Student: The target is an HTH marR-type domain-containing protein from Actinomycetes.

Target sequence: MSPQEELAEDFAQHYVRLGMTTTAARVLGHLLVEPSGRADAPSLAAALGVAKSSMSVALATLETLGLVVRSRPPRERRDSYALGDDAFEKAFASKLPALSSFAALADRGLELAEPDSSSAQRLERMRAFYAFMLREFPKLLDQWQRESVGGQT

Starting minibinder: SLEEIIEAMMDYLEFLIREAAASGNTRDERRFSSMYEMLSDLRNRLRSGDSSGVIPSLFTIFIFMS

The two are predicted to dock like this:
């Protein structure tokens, strides 16, 4: 296995441990190490040895997460898939509505929950975490922007 | 601070791990445990003065926590 293929598999193993499906993780790992940064679905399916339907599901998953962007390059008849610019930052930012929703749902749930129940404990932990992240989220993004502002392209 | 965020994430993951174990959700137990270990490693790196790559790693872990 080439060093490039080894690196792609190491990335994939990392994402699988985080809960991503094997096929989606392998696609993401492949795109991370691909010199062009892009590939079409048939090329990915052939490279990874997966069925066309499995590839379609994996690419849809990665698009939904905001990690992969589909486009049609000039002179190409097929869609091309690539990591988005700032994909992980954008994917992280897209979680903000969910943070808000979960914090609000936890607050409402605590109004209904029996005091000191396991349900109340679960909802309190949820509320505390999401409220903290809503406060700290802008600070984390600001810090990342400062680390990136030095003209890194 | 980055360390405060890491500790908040680890504290919540500890709770999620316990809940996954109690409900027999082996998949969630494994993935949350992996996230906890990754965050522990990041915290150790920060404490030793190495902040390289910590913020992108936090973004990645957070994406998969929810």
């Amino acid at each position: 296995m080439s060093p490039q293929e080894e690196l792609a598999e190491d990335f994939a193993q990392h994402y699988v441990r985080l809960g991503m499906t094997t096929t989606a993780a392998r696609v993401l790992g492949h795109l991370l190490v691909e010199p062009s940064g892009r590939a079409d679905a048939p090329s990915l399916a052939a490279a990874l040895g997966v069925a066309k339907s499995s590839m379609s599901v994996a690419l849809a998953t990665l698009e939904t997460l905001g990690l992969v962007v589909r486009s049609r390059p000039p002179r190409e008849r097929r869609d091309s898939y690539a990591l988005g610019d700032d994909a992980f930052e954008k994917a992280f930012a897209s979680k903000l509505p969910a943070l808000s929703s979960f914090a609000a749902l936890a607050d409402r749930g605590l109004e209904l929950a029996e005091p000191d129940s396991s349900s109340a404990q679960r909802l309190e932990r949820m509320r505390a975490f999401y409220a903290f992240m809503l406060r700290e989220f802008p600070k984390l993004l600001d810090q990342w922007q400062r680390e990136s502002v030095g003209g890194q392209t | 601070s980055l360390e405060e965020i890491i500790e908040a994430m680890m504290d919540y993951l500890e709770f999620l791990i316990r809940e996954a174990a109690a409900s027999g959700n082996t998949r969630d137990e494994r993935r949350f445990s992996s996230m906890y270990e990754m965050l522990s490693d990041l915290r150790n790196r920060l404490r030793s003065g190495d902040s390289s790559g910590v913020i992108p790693s936090l973004f990645t872990i957070f994406i998969f926590m929810s």

All structures and binding outcomes here are computed predictions, and none comes from an experiment.

How does a candidate with the binder mutations p.Met38Tyr and p.Phe64Met fare?

Tutor: It scores above the start and becomes the current lead. On helix 2, Tyr38 keeps the target's Arg17 and Leu18 but gives up His14. On helix 3, Met64 trades the target's Leu18 for Gly19, retaining Met20 and Leu65. Binder Asp41 also gains a salt bridge to target Arg17. Flexible methionine may suit that loop, though either mutation could be responsible.

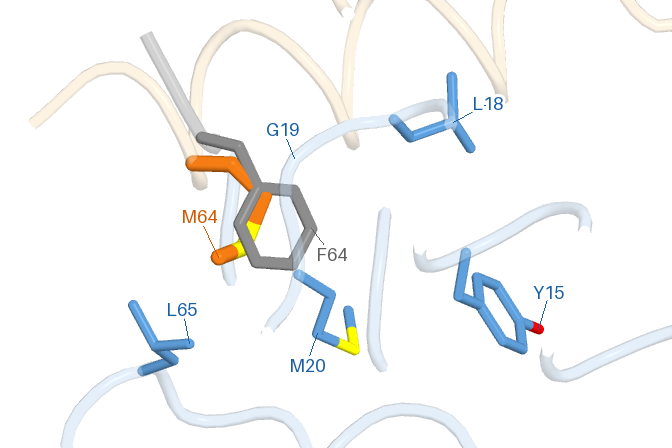
The site of p.Phe64Met near target Leu18, Gly19, Met20 and Leu65, with the old side chain gray, the new one orange and target residues blue. The close-ups each come from a single predicted structure, whose polar contacts are dashed; the text goes by what most predictions agree on, which may be fewer bonds.

Student: What about p.Leu2Ala with p.Ile55Thr?

Tutor: That scores below the current lead. Position 2 only grazes the target either way. On helix 3, Ile55 lies against target Leu140, Gln143 and Trp144, and threonine loses Gln143. Binder Leu58 and Phe59 also slip off Leu140. A smaller, polar residue probably covers this oily patch less well.

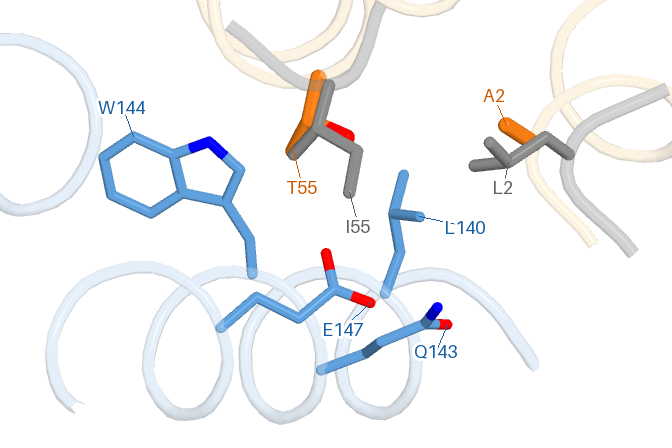
The mutations p.Ile55Thr and p.Leu2Ala with target Leu140, Gln143, Trp144 and Glu147.

Student: And p.Tyr12Asn with p.Phe62Trp?

Tutor: This candidate also scores below the current lead. On helix 1, Tyr12 spans target Arg125, Met126 and Phe129, whereas asparagine reaches only Phe129. Trp62 keeps the old ring's contacts and adds Phe129, but the salt bridge from binder Glu19 to target Arg122 disappears. Lost coverage at 12 or crowding at 62 could explain the drop.

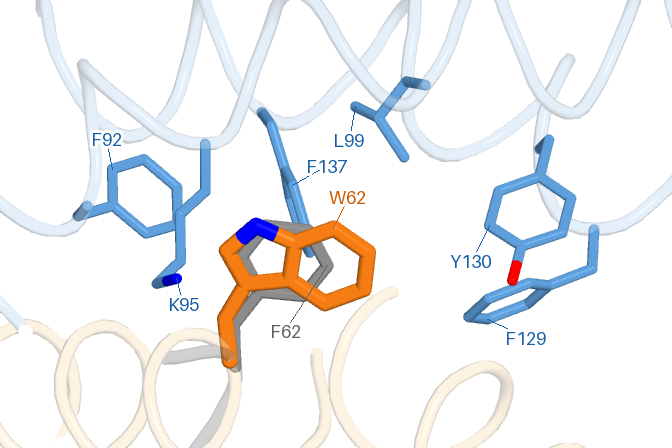
The mutation p.Phe62Trp among target Phe92, Lys95, Leu99, Phe129, Tyr130 and Phe137.

Student: Suppose we combine p.Tyr38Met, p.Phe59Met and p.Ile61Val.

Tutor: Together they score below the current lead. Binder Phe59 nestles among target Glu89, Phe92, Leu140, Leu141 and Trp144, and methionine misses both leucines. Val61 loses isoleucine's hold on target Leu18. Met38 trades target Arg17 for His14, and the salt bridge from binder Asp41 goes. Thinner hydrophobic packing is a plausible cause.

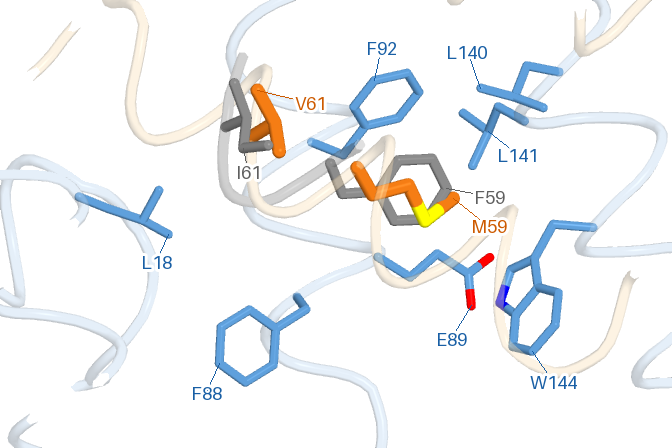
The mutations p.Phe59Met and p.Ile61Val with target Leu18, Phe92, Leu140, Leu141 and Trp144.

Student: What happens with p.Ile5Arg and p.Met9Phe on helix 1?

Tutor: The candidate scores far below the current lead, and its placement is too uncertain to read contacts from. In the lead, Ile5 meets target Phe132, Glu136, Phe137 and Leu140, while Met9 meets Phe129 and Phe137. A charge and a rigid ring may fit poorly against this largely nonpolar face.

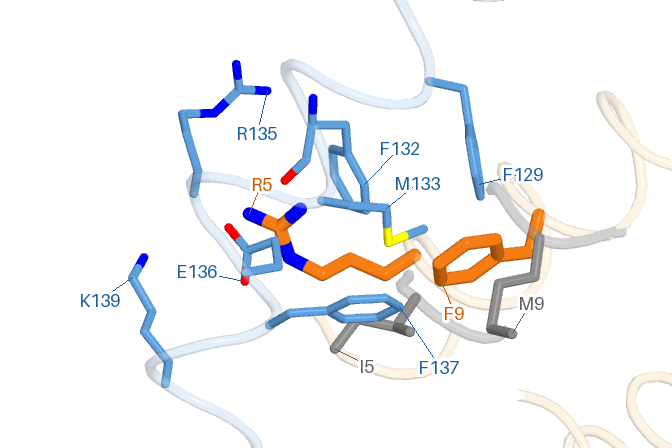
The mutations p.Ile5Arg and p.Met9Phe, laid onto the earlier design's pose, near target Phe129, Phe132, Glu136 and Phe137.

Student: How about p.Phe15Gln with p.Thr60Ala?

Tutor: It scores about level with the current lead, which stays. Like phenylalanine, Gln15 rests against target Arg122 and Arg125, and it adds a hydrogen bond to the Arg122 backbone. Ala60 keeps target Phe88 but loses Leu18. Either both mutations are tolerated or their effects cancel.

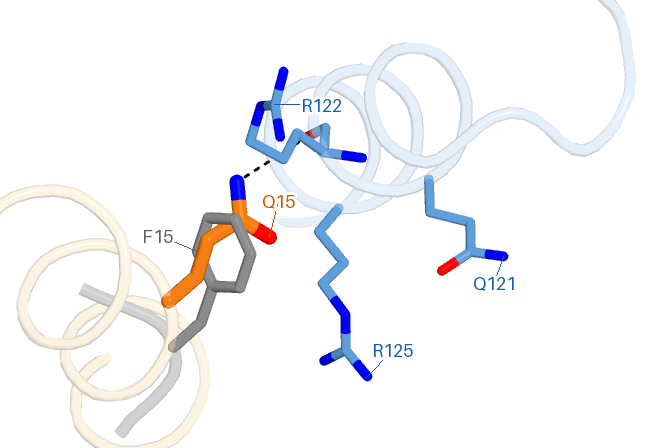
The mutation p.Phe15Gln beside target Gln121, Arg122 and Arg125.

Student: What do p.Thr60Ser and p.Met64Asp do?

Tutor: They score below the current lead, and the binder shifts. Ser60 leaves target Leu18 and Phe88 for Phe11. Asp64 abandons target Gly19, Met20 and Leu65 and hydrogen-bonds to His14, while binder helix 2 loses contacts around Gly19. A carboxylate is costly to bury, which may drive it from methionine's nonpolar site.

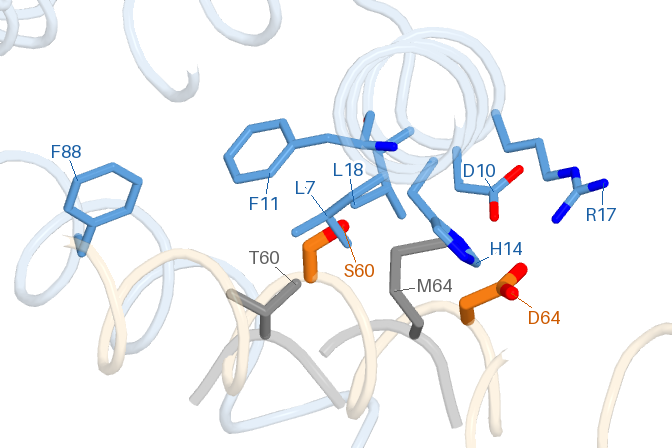
The mutations p.Met64Asp and p.Thr60Ser with target Phe11, His14, Leu18 and Phe88.

Student: Consider p.Ala8Thr, p.Ile17Thr and p.Thr60Glu.

Tutor: This one scores above the current lead and replaces it. Position 8 touches target Phe132 before and after, and binder position 17 has no lasting contact either way. Glu60 gives up target Leu18, keeps Phe88 and gains hydrogen bonds to His14 and Tyr15. Glutamate seems long enough to lie along Phe88 while reaching polar partners, making it the likeliest contributor, though it is not isolated.

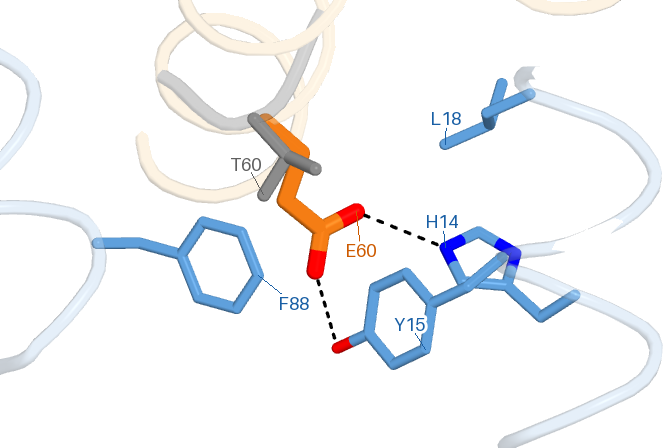
The mutation p.Thr60Glu among target His14, Tyr15, Leu18 and Phe88.

Student: What comes of p.Phe59Ile with p.Met64Phe?

Tutor: The pair scores below the current lead. Ile59 retains only target Phe92 and Trp144, losing Phe88, Glu89, Leu140 and Leu141. Phe64 touches more than methionine does, adding target Tyr15, Leu65 and Phe88, but binder Glu60 loses its hydrogen bond to Tyr15. An underfilled pocket at 59 and a disturbed Glu60 may outweigh those additions.

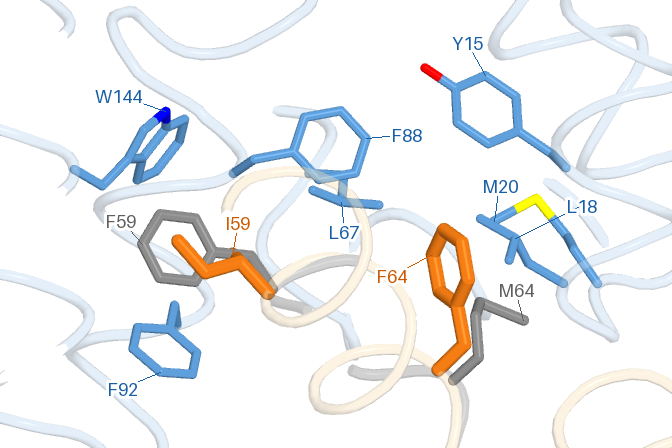
The mutations p.Phe59Ile and p.Met64Phe with target Tyr15, Leu18, Met20, Phe88, Phe92 and Trp144.

Student: And p.Arg31Lys with p.Phe62Ala?

Tutor: That candidate scores above the current lead, so both mutations carry forward. On helix 2, Lys31 keeps target Gly19 and adds Leu18. Ala62 gives up target Lys95 and Leu99 but keeps Phe92 and Phe137. Binder Ile5, Leu58 and Phe59 all gain Phe137, although Phe59 loses Trp144. Removing the ring may let its neighbors settle closer, but lysine could share the credit.

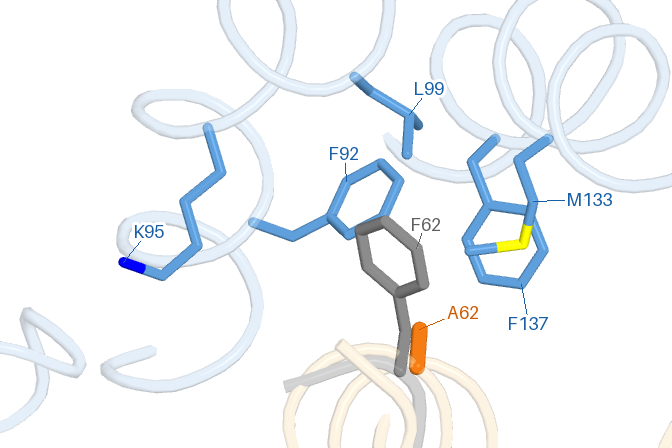
The mutation p.Phe62Ala among target Phe92, Lys95, Leu99, Met133 and Phe137.

Student: Where do p.Thr8Ala and p.Phe59Met land?

Tutor: They score below the current lead. Ala8 still meets target Phe132. Met59 picks up target Trp144 but loses Phe88, Phe137, Leu140 and Leu141, and binder Ile5 and Leu58 lose Phe137. Like the earlier replacements at 59, this suggests that a broad aromatic ring fills the pocket better than an aliphatic chain.

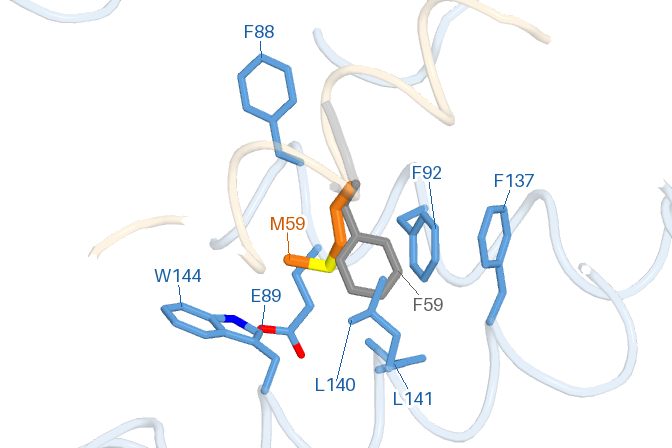
The mutation p.Phe59Met among target Phe88, Phe92, Phe137, Leu140, Leu141 and Trp144.

Student: What about p.Asp11Ser with p.Glu60Thr?

Tutor: The result scores far below the current lead. On helix 1, Ser11 preserves the backbone hydrogen bond to target Arg125, though it lacks aspartate's complementary charge. Thr60 touches target Leu18 and Phe88 but forfeits the hydrogen bonds to His14 and Tyr15. That supports a role for glutamate, although the charge lost at 11 may matter too.

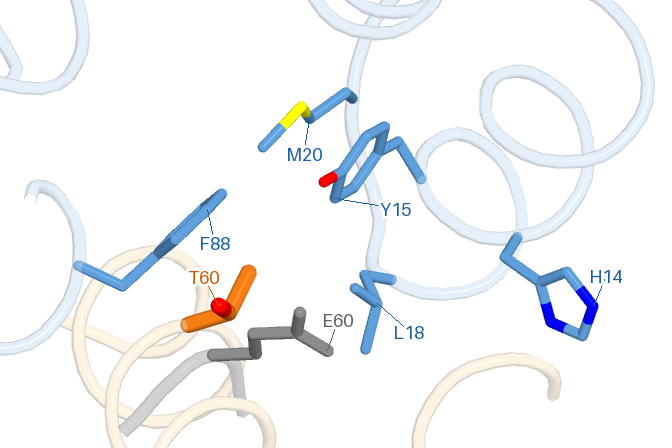
The mutation p.Glu60Thr with target His14, Tyr15, Leu18, Met20 and Phe88.

Student: How do p.Met9Ile, p.Phe15Tyr and p.Glu60Asp fare?

Tutor: They score far below the current lead. Ile9 loses target Phe132, the binder's new Tyr15 loses target Arg122, and binder Asp11 no longer hydrogen-bonds to target Arg125. Asp60 still bonds to the target's His14 and Tyr15, but the shorter chain misses Phi88's ring, that is, target Phe88. Those bonds alone evidently do not preserve the predicted binding, and the blame cannot be divided.

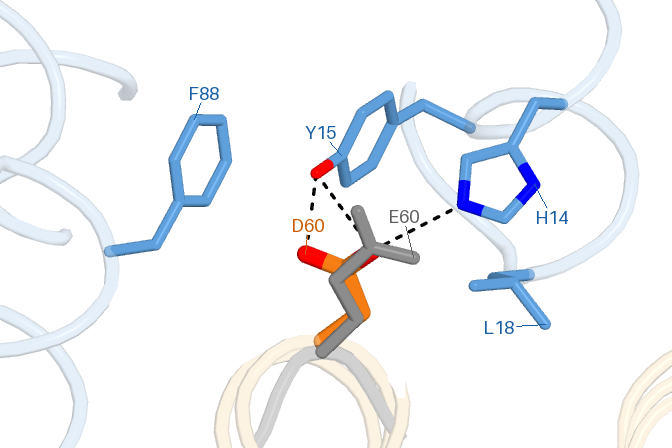
The mutation p.Glu60Asp with target His14, Tyr15, Leu18 and Phe88.

Student: And p.Thr8Met with p.Glu19Trp?

Tutor: This scores below the current lead. Met8 touches target Phe132 just as threonine does. On helix 1, Trp19 lies against target Arg122 but cannot form glutamate's salt bridge. Losing that charge pair is the most visible explanation.

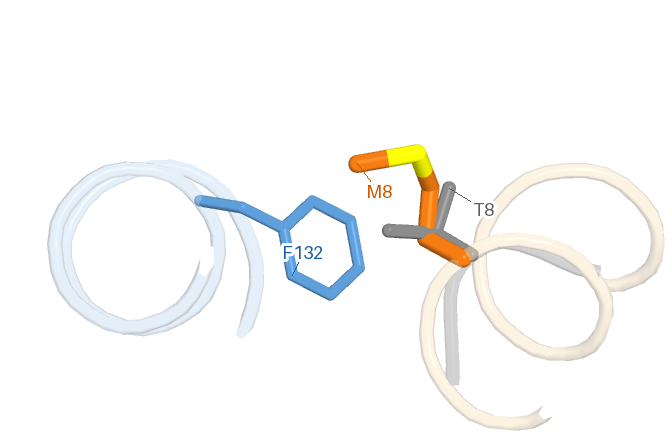
The mutation p.Thr8Met beside target Phe132.

Student: What happens with p.Phe15Tyr, p.Tyr38Ile and p.Leu58Ile?

Tutor: The candidate scores far below the current lead and sits differently on the target. Binder position 15 loses target Arg122 and Arg125, and position 38 loses His14, neither finding a stable partner. On helix 3, Ile58 swaps target Phe137 for Phe92 and Leu140. Both candidates with tyrosine at 15 fall sharply, but these contacts do not show which mutation moves the binder.

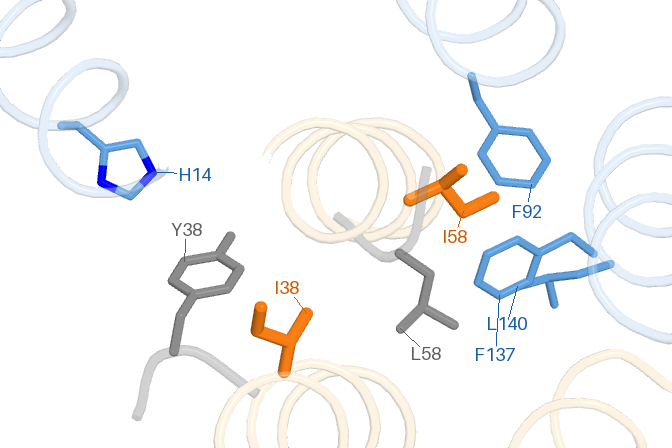
The mutations p.Leu58Ile and p.Tyr38Ile with target His14, Phe92, Phe137 and Leu140.

Student: How about p.Pro56Asn, p.Ile61Leu and p.Met64Gln?

Tutor: These score far below the current lead. Asn56 keeps proline's contact with target Trp144 and adds a hydrogen bond to it. However, Leu61 loses target Leu18, and Gln64 loses Leu18, Gly19 and Met20. The new bond apparently cannot offset the lost nonpolar contacts around that loop.

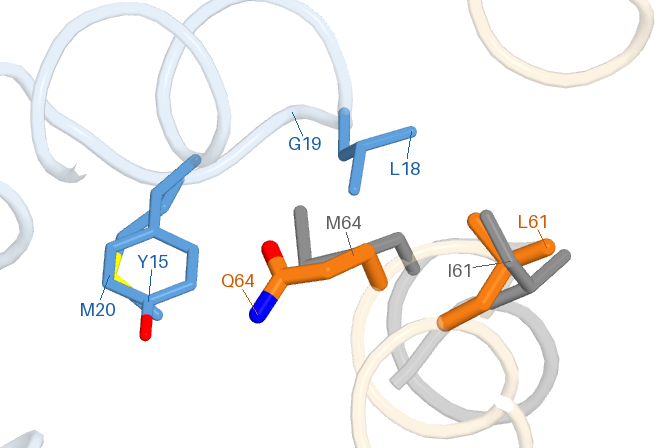
The mutations p.Met64Gln and p.Ile61Leu with target Tyr15, Leu18, Gly19 and Met20.

Student: Which design is best overall?

Tutor: The one carrying p.Ala8Thr, p.Ile17Thr, p.Arg31Lys, p.Met38Tyr, p.Thr60Glu, p.Phe62Ala and p.Phe64Met. It scores far above the start, with a confidently predicted interface.

Final sequence: SLEEIIETMMDYLEFLTREAAASGNTRDERKFSSMYEYLSDLRNRLRSGDSSGVIPSLFEIAIMMS

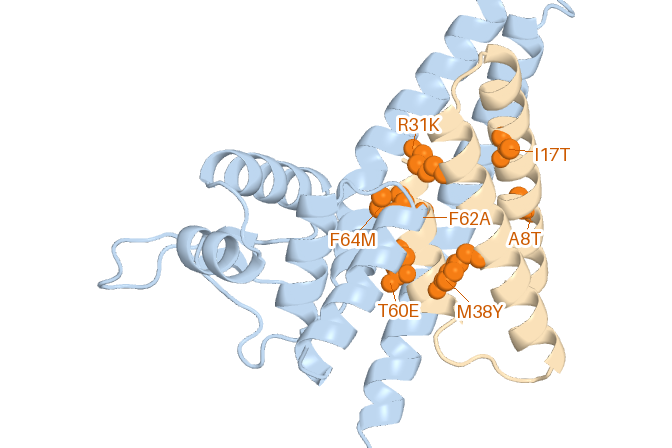
The final complex, with the target pale blue, the binder pale orange and side chains that differ from the start as orange spheres.

Student: What does this target want from a binder?

Tutor: Mutations always come in groups here, so each preference is an inference. On binder helix 3, the predictions favor an aromatic Phe59 in the pocket formed by target Phe88, Phe92, Phe137 and Leu141, with a small Ala62 nearby and a nonpolar Ile55 against target Leu140 and Trp144. They favor Glu60, which reaches target His14 and Tyr15 while touching Phe88. Around target Leu18 to Met20, they favor hydrophobic Ile61 and Met64, supported by Lys31 on helix 2.

On helix 1, they favor Ile5, Met9 and Tyr12 covering the target face from Met126 to Phe137, with acidic Asp11 and Glu19 near target Arg125 and Arg122. Binder position 15 appears to accept phenylalanine or glutamine.

They disfavor charge at binder position 5, polar residues at 64, aliphatic replacements at 59, shortening Glu60 and probably tyrosine at 15. An added hydrogen bond or a larger side chain is not expected to help if it costs the surrounding hydrophobic fit.